# Mutations at the interface of a minibinder against YigI

The starting design was a 63-residue minibinder that laid two helices against the medium/long-chain acyl-CoA thioesterase YigI from Bacillaceae. All structures and binding outcomes here were computed predictions, with no measurements behind them.

Target sequence: MQEELHKLLDEVLKTADEEEVISIRQLLNGVKRKQNNLNESIIGGIFAMDKSTVDGNFTISIPITEVTHNSLKIVHGGVTATLVDTAMGTLANMMLPEGYGAVTTNLTVHYVSPGVGEELFASASIVHKGTKTMVVEGKVTNSSGKLVAHSTGSFFIFEKK

Starting design: SYQKQLKIKLEVALNALKKSQAEGNKKAAKSYKKNLKRVYKNWKSKYGDAQPDLLADVEKALQ

Modelled complex:
């Protein structure tokens, strides 16, 4: 298995252009990031997701790279959706006591401008928290502060028994 | 790191309480205060008085 992987990498590198080499490095560093942090997902690692707060709001950033691009060299809409879904879902789960979880029941993303620039930032805030459900709002902005997407999500609260 | 993750959790919990109080949502504020207290106890258990400015704000909000 490892020997086959080394051969595949050599074959790819024979013809890879500069952007493909940079992308491969990002993907490999993403896996290394997960290896160093058991709570990291592969998707989180390969997109270099960075969690923080901005003015008290939970925020996740990613760099805009070839790994995130669609065929038009702008951030793929699915990547933008993955980013904002992760921000809203992480916030929803943070608001629950141990032994409880939240699952997405609805995700709506409105794309208002192309994902361009150096980074995307997804922020999330709770709109409603009830006994069984949460509604969460998400916003994606770029490095210049321009709104890229607006999102809402609904979550069902369950006890892990 | 786990400390960074728990700091974010504490900041988020504090903000949720403050927003619900500013909006006059007493039911939500009661729930968020419970959550903030739980996260605060976890922080104190693991990291004591680290991040003293944040803890001062949290402690004020819990009074």
């Amino acid at each position: 298995m490892q020997e086959e992987l080394h051969k595949l990498l050599d074959e790819v590198l024979k013809t890879a252009d500069e952007e493909e080499v940079i992308s491969i490095r990002q993907l490999l560093n993403g896996v290394k990031r997960k290896q160093n942090n058991l709570n990291e997902s592969i998707i989180g690692g390969i997109f270099a997701m960075d969690k923080s707060t901005v003015d008290g709001n939970f925020t996740i950033s990613i760099p805009i790279t070839e790994v995130t691009h669609n065929s038009l060299k702008i951030v793929h809409g699915g990547v933008t959706a993955t980013l904002v879904d992760t921000a809203m879902g992480t916030l929803a789960n943070m608001m629950l006591p141990e032994g409880y979880g939240a699952v997405t029941t609805n995700l709506t993303v409105h794309y208002v401008s192309p994902g361009v620039g150096e980074e995307l930032f997804a922020s999330a805030s709770i709109v409603h928290k009830g006994t069984k459900t949460m509604v969460v709002e998400g916003k994606v902005t770029n490095s210049s502060g321009k709104l890229v997407a607006h999102s809402t999500g609904s979550f069902f609260i369950f006890e892990k028994k | 790191s786990y400390q960074k993750q728990l700091k974010i959790k504490l900041e988020v919990a504090l903000n949720a309480l403050k927003k619900s109080q500013a909006e006059g949502n007493k039911k939500a504020a009661k729930s968020y205060k419970k959550n903030l207290k739980r996260v605060y106890k976890n922080w104190k258990s693991k990291y004591g008085d680290a991040q003293p400015d944040l803890l001062a704000d949290v402690e004020k909000a819990l009074q």

On binder helix 1, Ile8, Lys9 and Val12 covered a hydrophobic patch around target Phe58 and Met94. Binder Lys4 formed a salt bridge with target Asp50, while Glu11 and Asn15 hydrogen-bonded to the target's Thr53 and Gly56 backbone, respectively. On helix 2, Tyr32 and Asn35 rested on target Met95, Ser31 hydrogen-bonded to target Lys129, and Arg38 reached the target loop at Leu96 and Pro97.

Each mutant was made from, and compared with, the best design at that point, called the parent.

## Q5P, E11D and S31R

Once Q5P, E11D and S31R were in the sequence, predicted affinity was lower. Binder Asp11 kept the hydrogen bond to target Thr53, but Arg31 replaced serine's bond to target Lys129 with a nearby like charge. Position 5 had only grazed the target, though proline there could have strained helix 1. Binder Asn35 also left target Met95. The parent was retained.

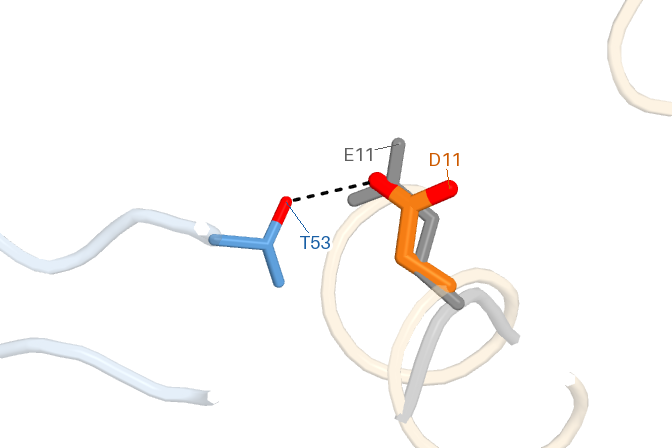
E11D beside target Thr53, with the old side chain in gray, the new one in orange and the target in blue. The close-ups each come from a single predicted structure, whose polar contacts are dashed; the discussion ignores those that don't recur across predictions.

## K4T, Y32I and R38K

The K4T, Y32I, R38K mutant showed far poorer predicted binding and was dropped. Binder Thr4 lost the salt bridge to target Asp50, and Lys38 did not reproduce arginine's hold on the target loop. Binder Ile32 still touched target Met95 but no longer Lys129. Losses on both helices probably added up.

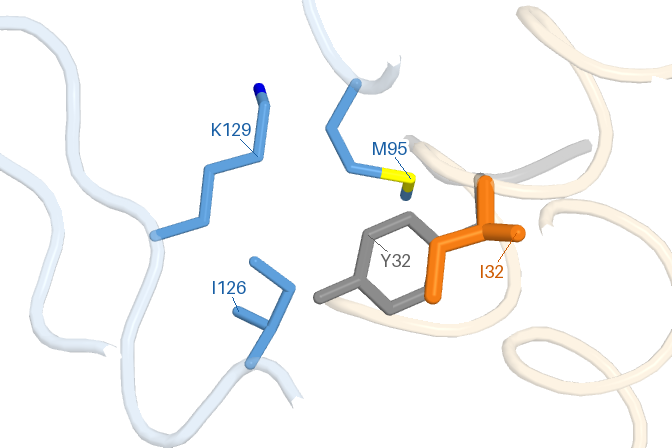
Y32I with target Met95, Ile126 and Lys129.

## K4M, A16P and N35D

In the model, K4M, A16P and N35D rendered the binder less sticky toward the target. Binder Asp35 gained a salt bridge to target Lys129, but Ser31 lost its bond to that lysine, and the uncharged Met4 let go of target Asp50. Pro16 added no packing and, lacking a backbone amide hydrogen, may have disturbed helix 1. None was kept.

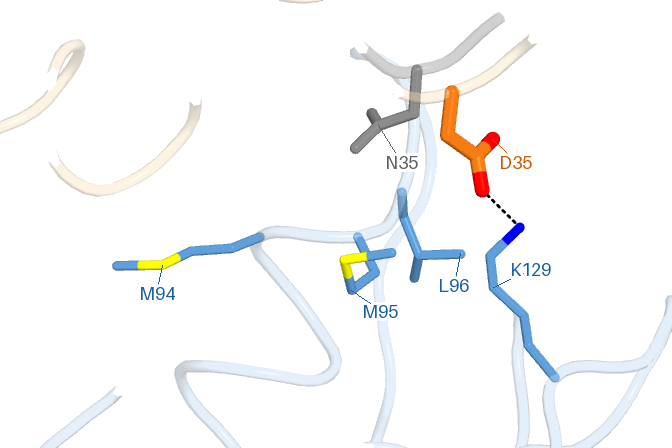
N35D with target Met94, Met95, Leu96 and Lys129.

## Q5R, S31A and Y32L

When Q5R, S31A and Y32L were introduced into the parent, computed binding declined sharply. Target Lys129 lost both the hydrogen bond from binder Ser31 and the packing from Tyr32, as Leu32 reached only target Met95. New hydrogen bonds, from binder Arg5 to target Asn37 and from binder Asn15 and Lys19 to target Asn57, apparently could not compensate. The parent stayed.

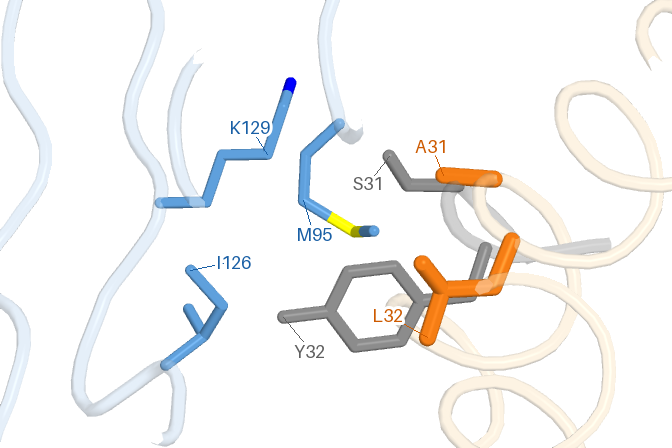
Y32L and S31A with target Met95, Ile126 and Lys129.

## K4W and R38Y

K4W and R38Y were predicted to impair binding and were discarded. Binder Trp4 preserved a hydrogen bond to the backbone of target Lys51 but had no charge to pair with target Asp50. Binder Tyr38 exchanged arginine's contacts with target Leu96 and Pro97 for contacts with Glu98. Binder Ser31 and Asn35 also lost their partners, suggesting a less settled helix 2.

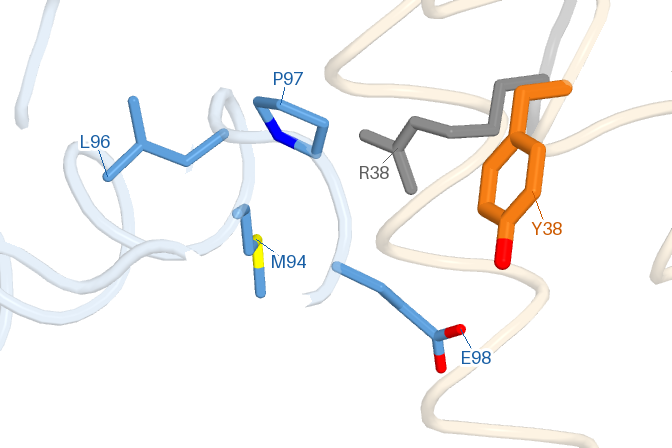
R38Y with target Met94, Leu96, Pro97 and Glu98.

## Q5A, I8L and S31I

Set against the parent, the Q5A, I8L, S31I mutant was a weaker binder in the prediction. Binder Ile8 had spanned target Lys51, Ser52, Thr53, Phe58 and Met94, whereas Leu8 met only Met94, so side-chain shape may have mattered. Binder Ile31 leaned on target Lys129 without a hydrogen bond, and Ala5 made no lasting contact. The binder shifted, gaining some contacts but losing those of Lys4 with target Asp50 and Glu11 with target Thr53. The mutant was set aside.

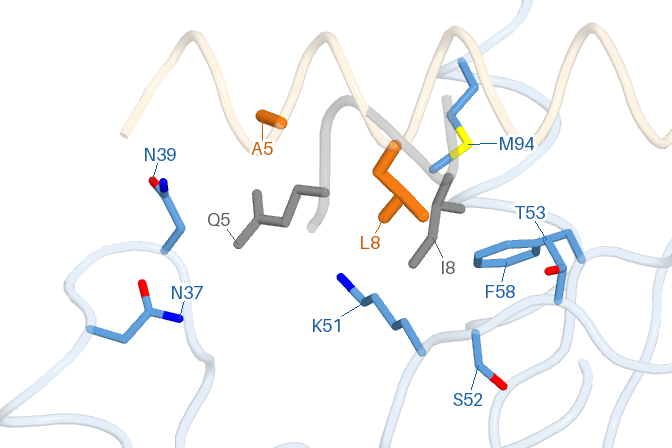
I8L and Q5A with target Asn37, Asn39, Lys51, Ser52, Thr53, Phe58 and Met94.

## E11W, N15H and N35S

With E11W, N15H and N35S in place, expected affinity was much lower, and the parent stood. The original residues had engaged target Thr53, Gly56 and Met95. The mutant could not be placed reliably on the target, so its contacts offered no explanation.

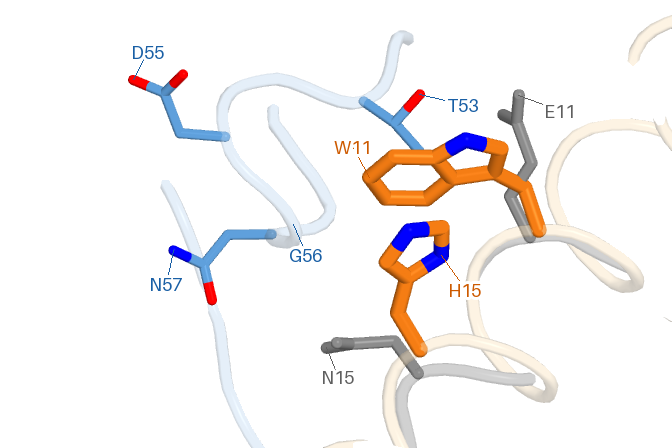
E11W and N15H with target Thr53, Asp55, Gly56 and Asn57.

## Q5R and K9R

The Q5R, K9R mutant showed essentially unchanged predicted binding. Binder Arg9 lay on target Met94 as lysine had and added a hydrogen bond to its backbone, while Arg5 settled against target Asn39. The cost of ordering flexible side chains may have offset these additions. Neither was carried forward.

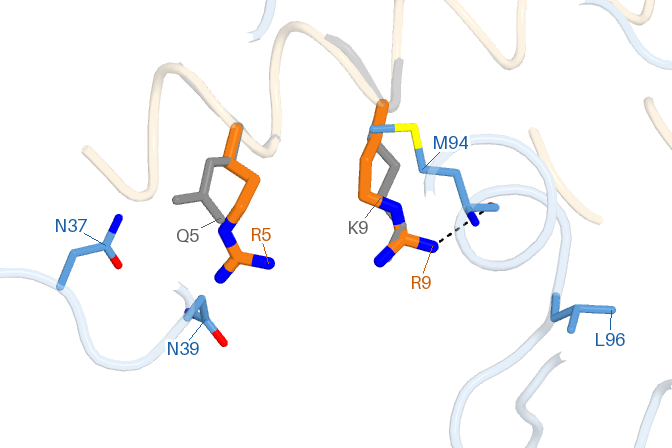
K9R and Q5R with target Asn37, Asn39, Met94 and Leu96.

## A16T and Y32F

As modelled, A16T and Y32F made the binder stickier toward the target. Binder Thr16 packed against target Met95, which alanine had only brushed. Binder Phe32 kept the ring's contacts with target Met95 and Lys129 and added Ile126, plausibly because a ring without a hydroxyl suited this nonpolar surface. Binder Asn15 and Asn35 gained hydrogen bonds to the target's Asn57 and Met94 backbone, respectively. The double mutant became the parent.

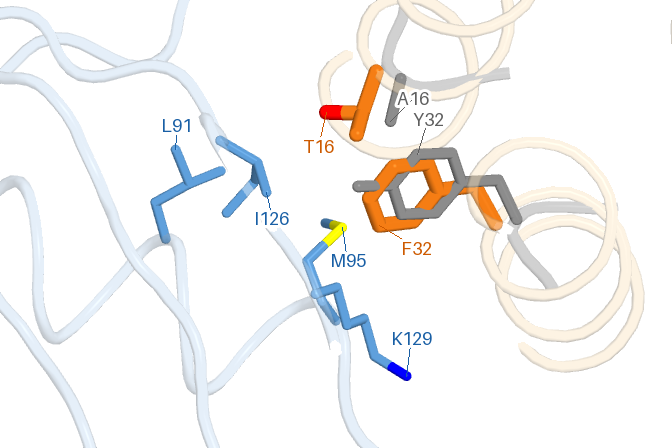
Y32F and A16T with target Leu91, Met95, Ile126 and Lys129.

## V12A, S31D and N35I

When V12A, S31D and N35I entered the parent, predicted binding improved. Binder Asp31 turned the hydrogen bond with target Lys129 into a salt bridge, and Ile35 traded a backbone hydrogen bond for packing across target Met95, Leu96 and Pro97. Ala12 only skimmed the patch that valine had pressed on, yet binder Ala13 now reached target Met95, and binder Lys19 reached target Ser125 and Ile126. The smaller side chain may have let helix 1 lie closer. All three mutations passed into the new parent, their separate contributions unresolved.

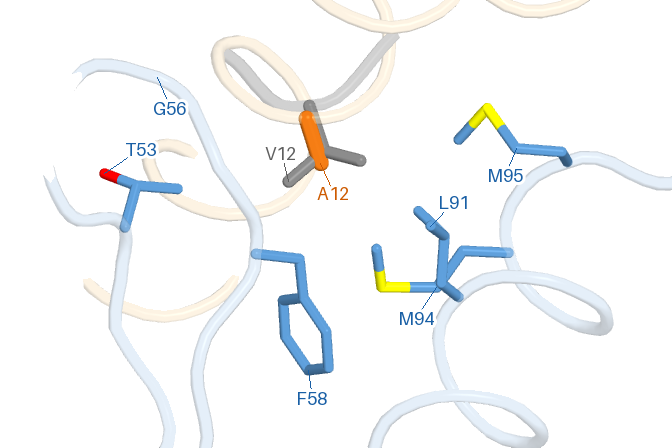
V12A with target Thr53, Gly56, Phe58, Leu91, Met94 and Met95.

## K9A and A12V

K9A and A12V probably impaired binding, according to the prediction. Binder Val12 regained its contacts with target Phe58 and Met94, but binder Lys19 came off target Ser125, consistent with extra bulk propping up the helix. Ala9 also gave up most of lysine's contact with target Met94, so either mutation could have been responsible. The parent was unchanged.

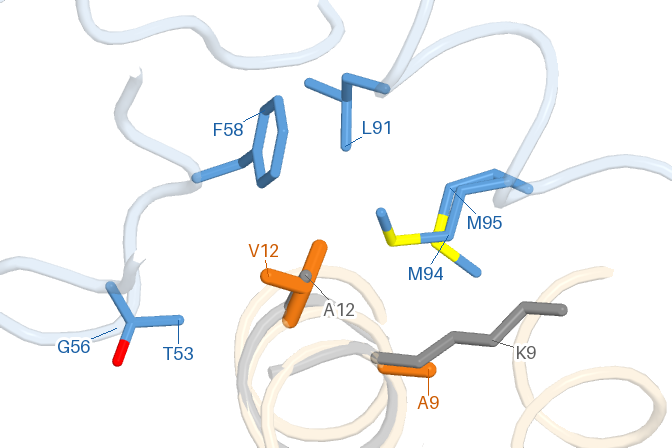
A12V and K9A with target Thr53, Gly56, Phe58, Leu91, Met94 and Met95.

## K4D, E11T and N15L

Compared with the parent, the K4D, E11T, N15L mutant was computed to be a weaker binder and was not kept. Reversing the charge at binder position 4 removed the salt bridge to target Asp50. Binder Thr11 and Leu15 still touched target Thr53 and Gly56, but the hydrogen bonds to these residues and to target Asn57 were gone. Packing alone seemed insufficient along this stretch.

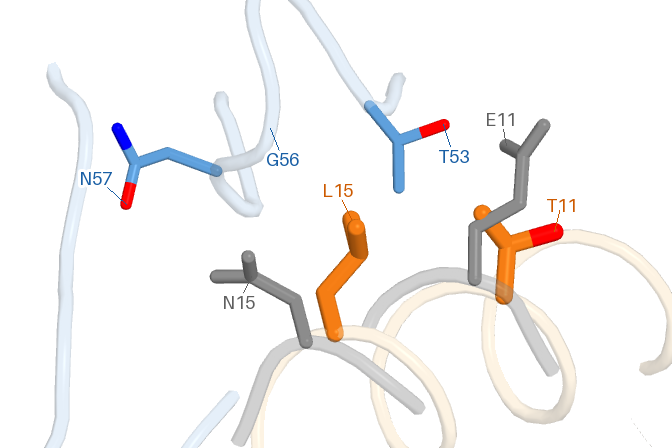
N15L and E11T with target Thr53, Gly56 and Asn57.

## D31A and F32D

Once D31A and F32D were present, modelled affinity was far lower. The salt bridge to target Lys129 moved from binder position 31 to 32, at the expense of the ring's packing against target Ile126 and Lys129. Asp32 also put a charge against the nonpolar target Met95, where shedding water was probably costly. The parent was retained.

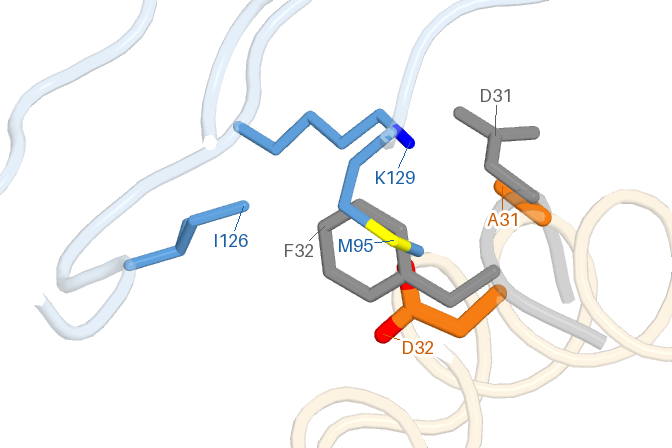
F32D and D31A with target Met95, Ile126 and Lys129.

## E11I and I35T

E11I and I35T were predicted to make little difference to binding and were not adopted. Binder Ile11 lost the hydrogen bond to target Thr53 but packed against both Thr53 and Gly56. Binder Thr35 made the opposite exchange, leaving target Leu96 and Pro97 while bonding to the Met95 backbone. Each may have been neutral, or their effects may have cancelled.

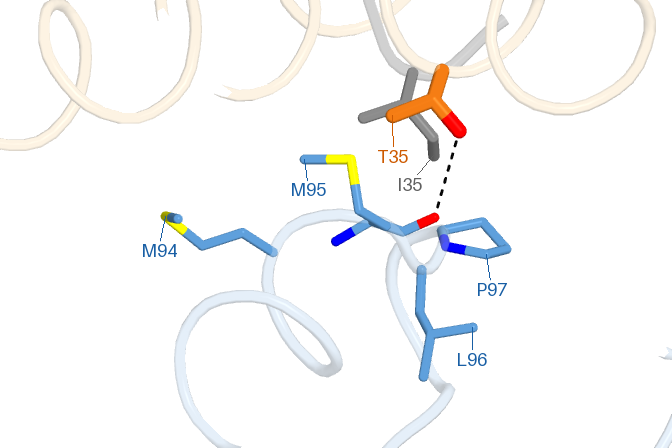
I35T with target Met94, Met95, Leu96 and Pro97.

## A12I, A13M and I35K

In the computed complex, A12I, A13M and I35K left the binder much less sticky toward the target. Binder Ile12 pressed on target Phe58 and Met94, and Met13 met target Met94 in place of Met95. Their bulk may have displaced helix 1, since binder Lys9, Asn15 and Lys19 lost contacts with target Met94, Asn57 and Ser125, respectively. Binder Lys35 replaced isoleucine's broad packing with a hydrogen bond to the backbone of target Leu96. The mutant was dropped.

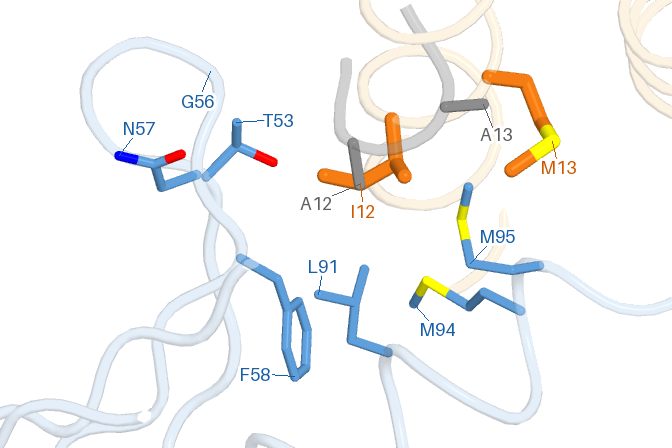
A12I and A13M with target Thr53, Gly56, Asn57, Phe58, Leu91, Met94 and Met95.

## K9I and R38W

When K9I and R38W were introduced, predicted binding fell steeply, and neither was kept. In the parent, Lys9 had rested on target Met94, while Arg38 scarcely reached target Leu96. No dependable binding arrangement emerged for the mutant, leaving the cause unclear.

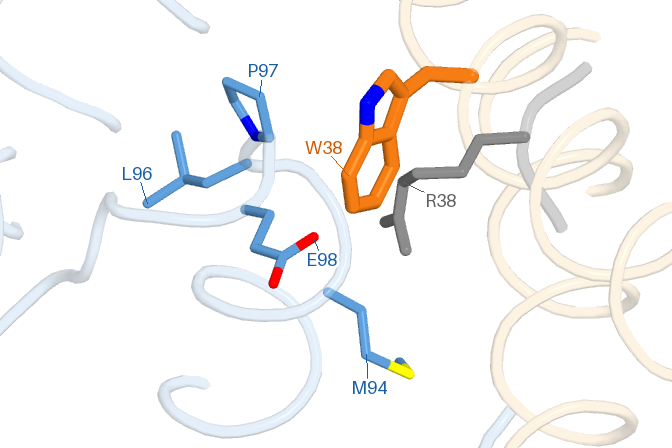
R38W with target Met94, Leu96, Pro97 and Glu98.

## The final design: V12A, A16T, S31D, Y32F and N35I

The best design overall combined A16T and Y32F with V12A, S31D and N35I. It was predicted to bind far better than the starting design, and its interface was modelled with confidence.

Final sequence: SYQKQLKIKLEAALNTLKKSQAEGNKKAAKDFKKILKRVYKNWKSKYGDAQPDLLADVEKALQ

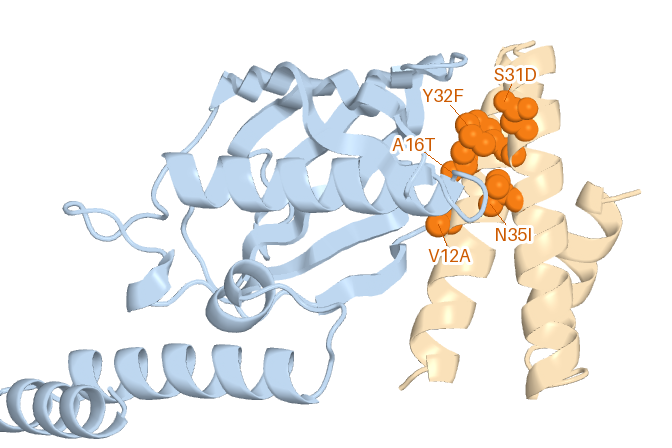
The final complex, with the target in pale blue, the binder in pale orange and the side chains that differ from the start as orange spheres.

On binder helix 1, the predictions favored Lys4 opposite target Asp50, Ile8 against target Lys51, Ser52 and Phe58, and a long lysine or arginine at position 9 over target Met94. They also favored alanines at positions 12 and 13, Asn15 bonding to target Gly56 and Asn57, Thr16 on target Met95, and Lys19 reaching target Ser125 and Ile126. On helix 2, they favored an acid at position 31 facing target Lys129, a nonpolar aromatic ring at 32 against target Met95 and Ile126, and isoleucine at 35 across target Met95 to Pro97. Binder Glu11 bonded to target Thr53, although isoleucine there was tolerated together with Thr35.

Because mutations always came in groups, these preferences were inferences. The predictions argued against helix 1 prolines, loss of the positive charge at binder position 4, bulk at 12 and 13, a positive charge beside target Lys129, and removal of the ring at binder position 32.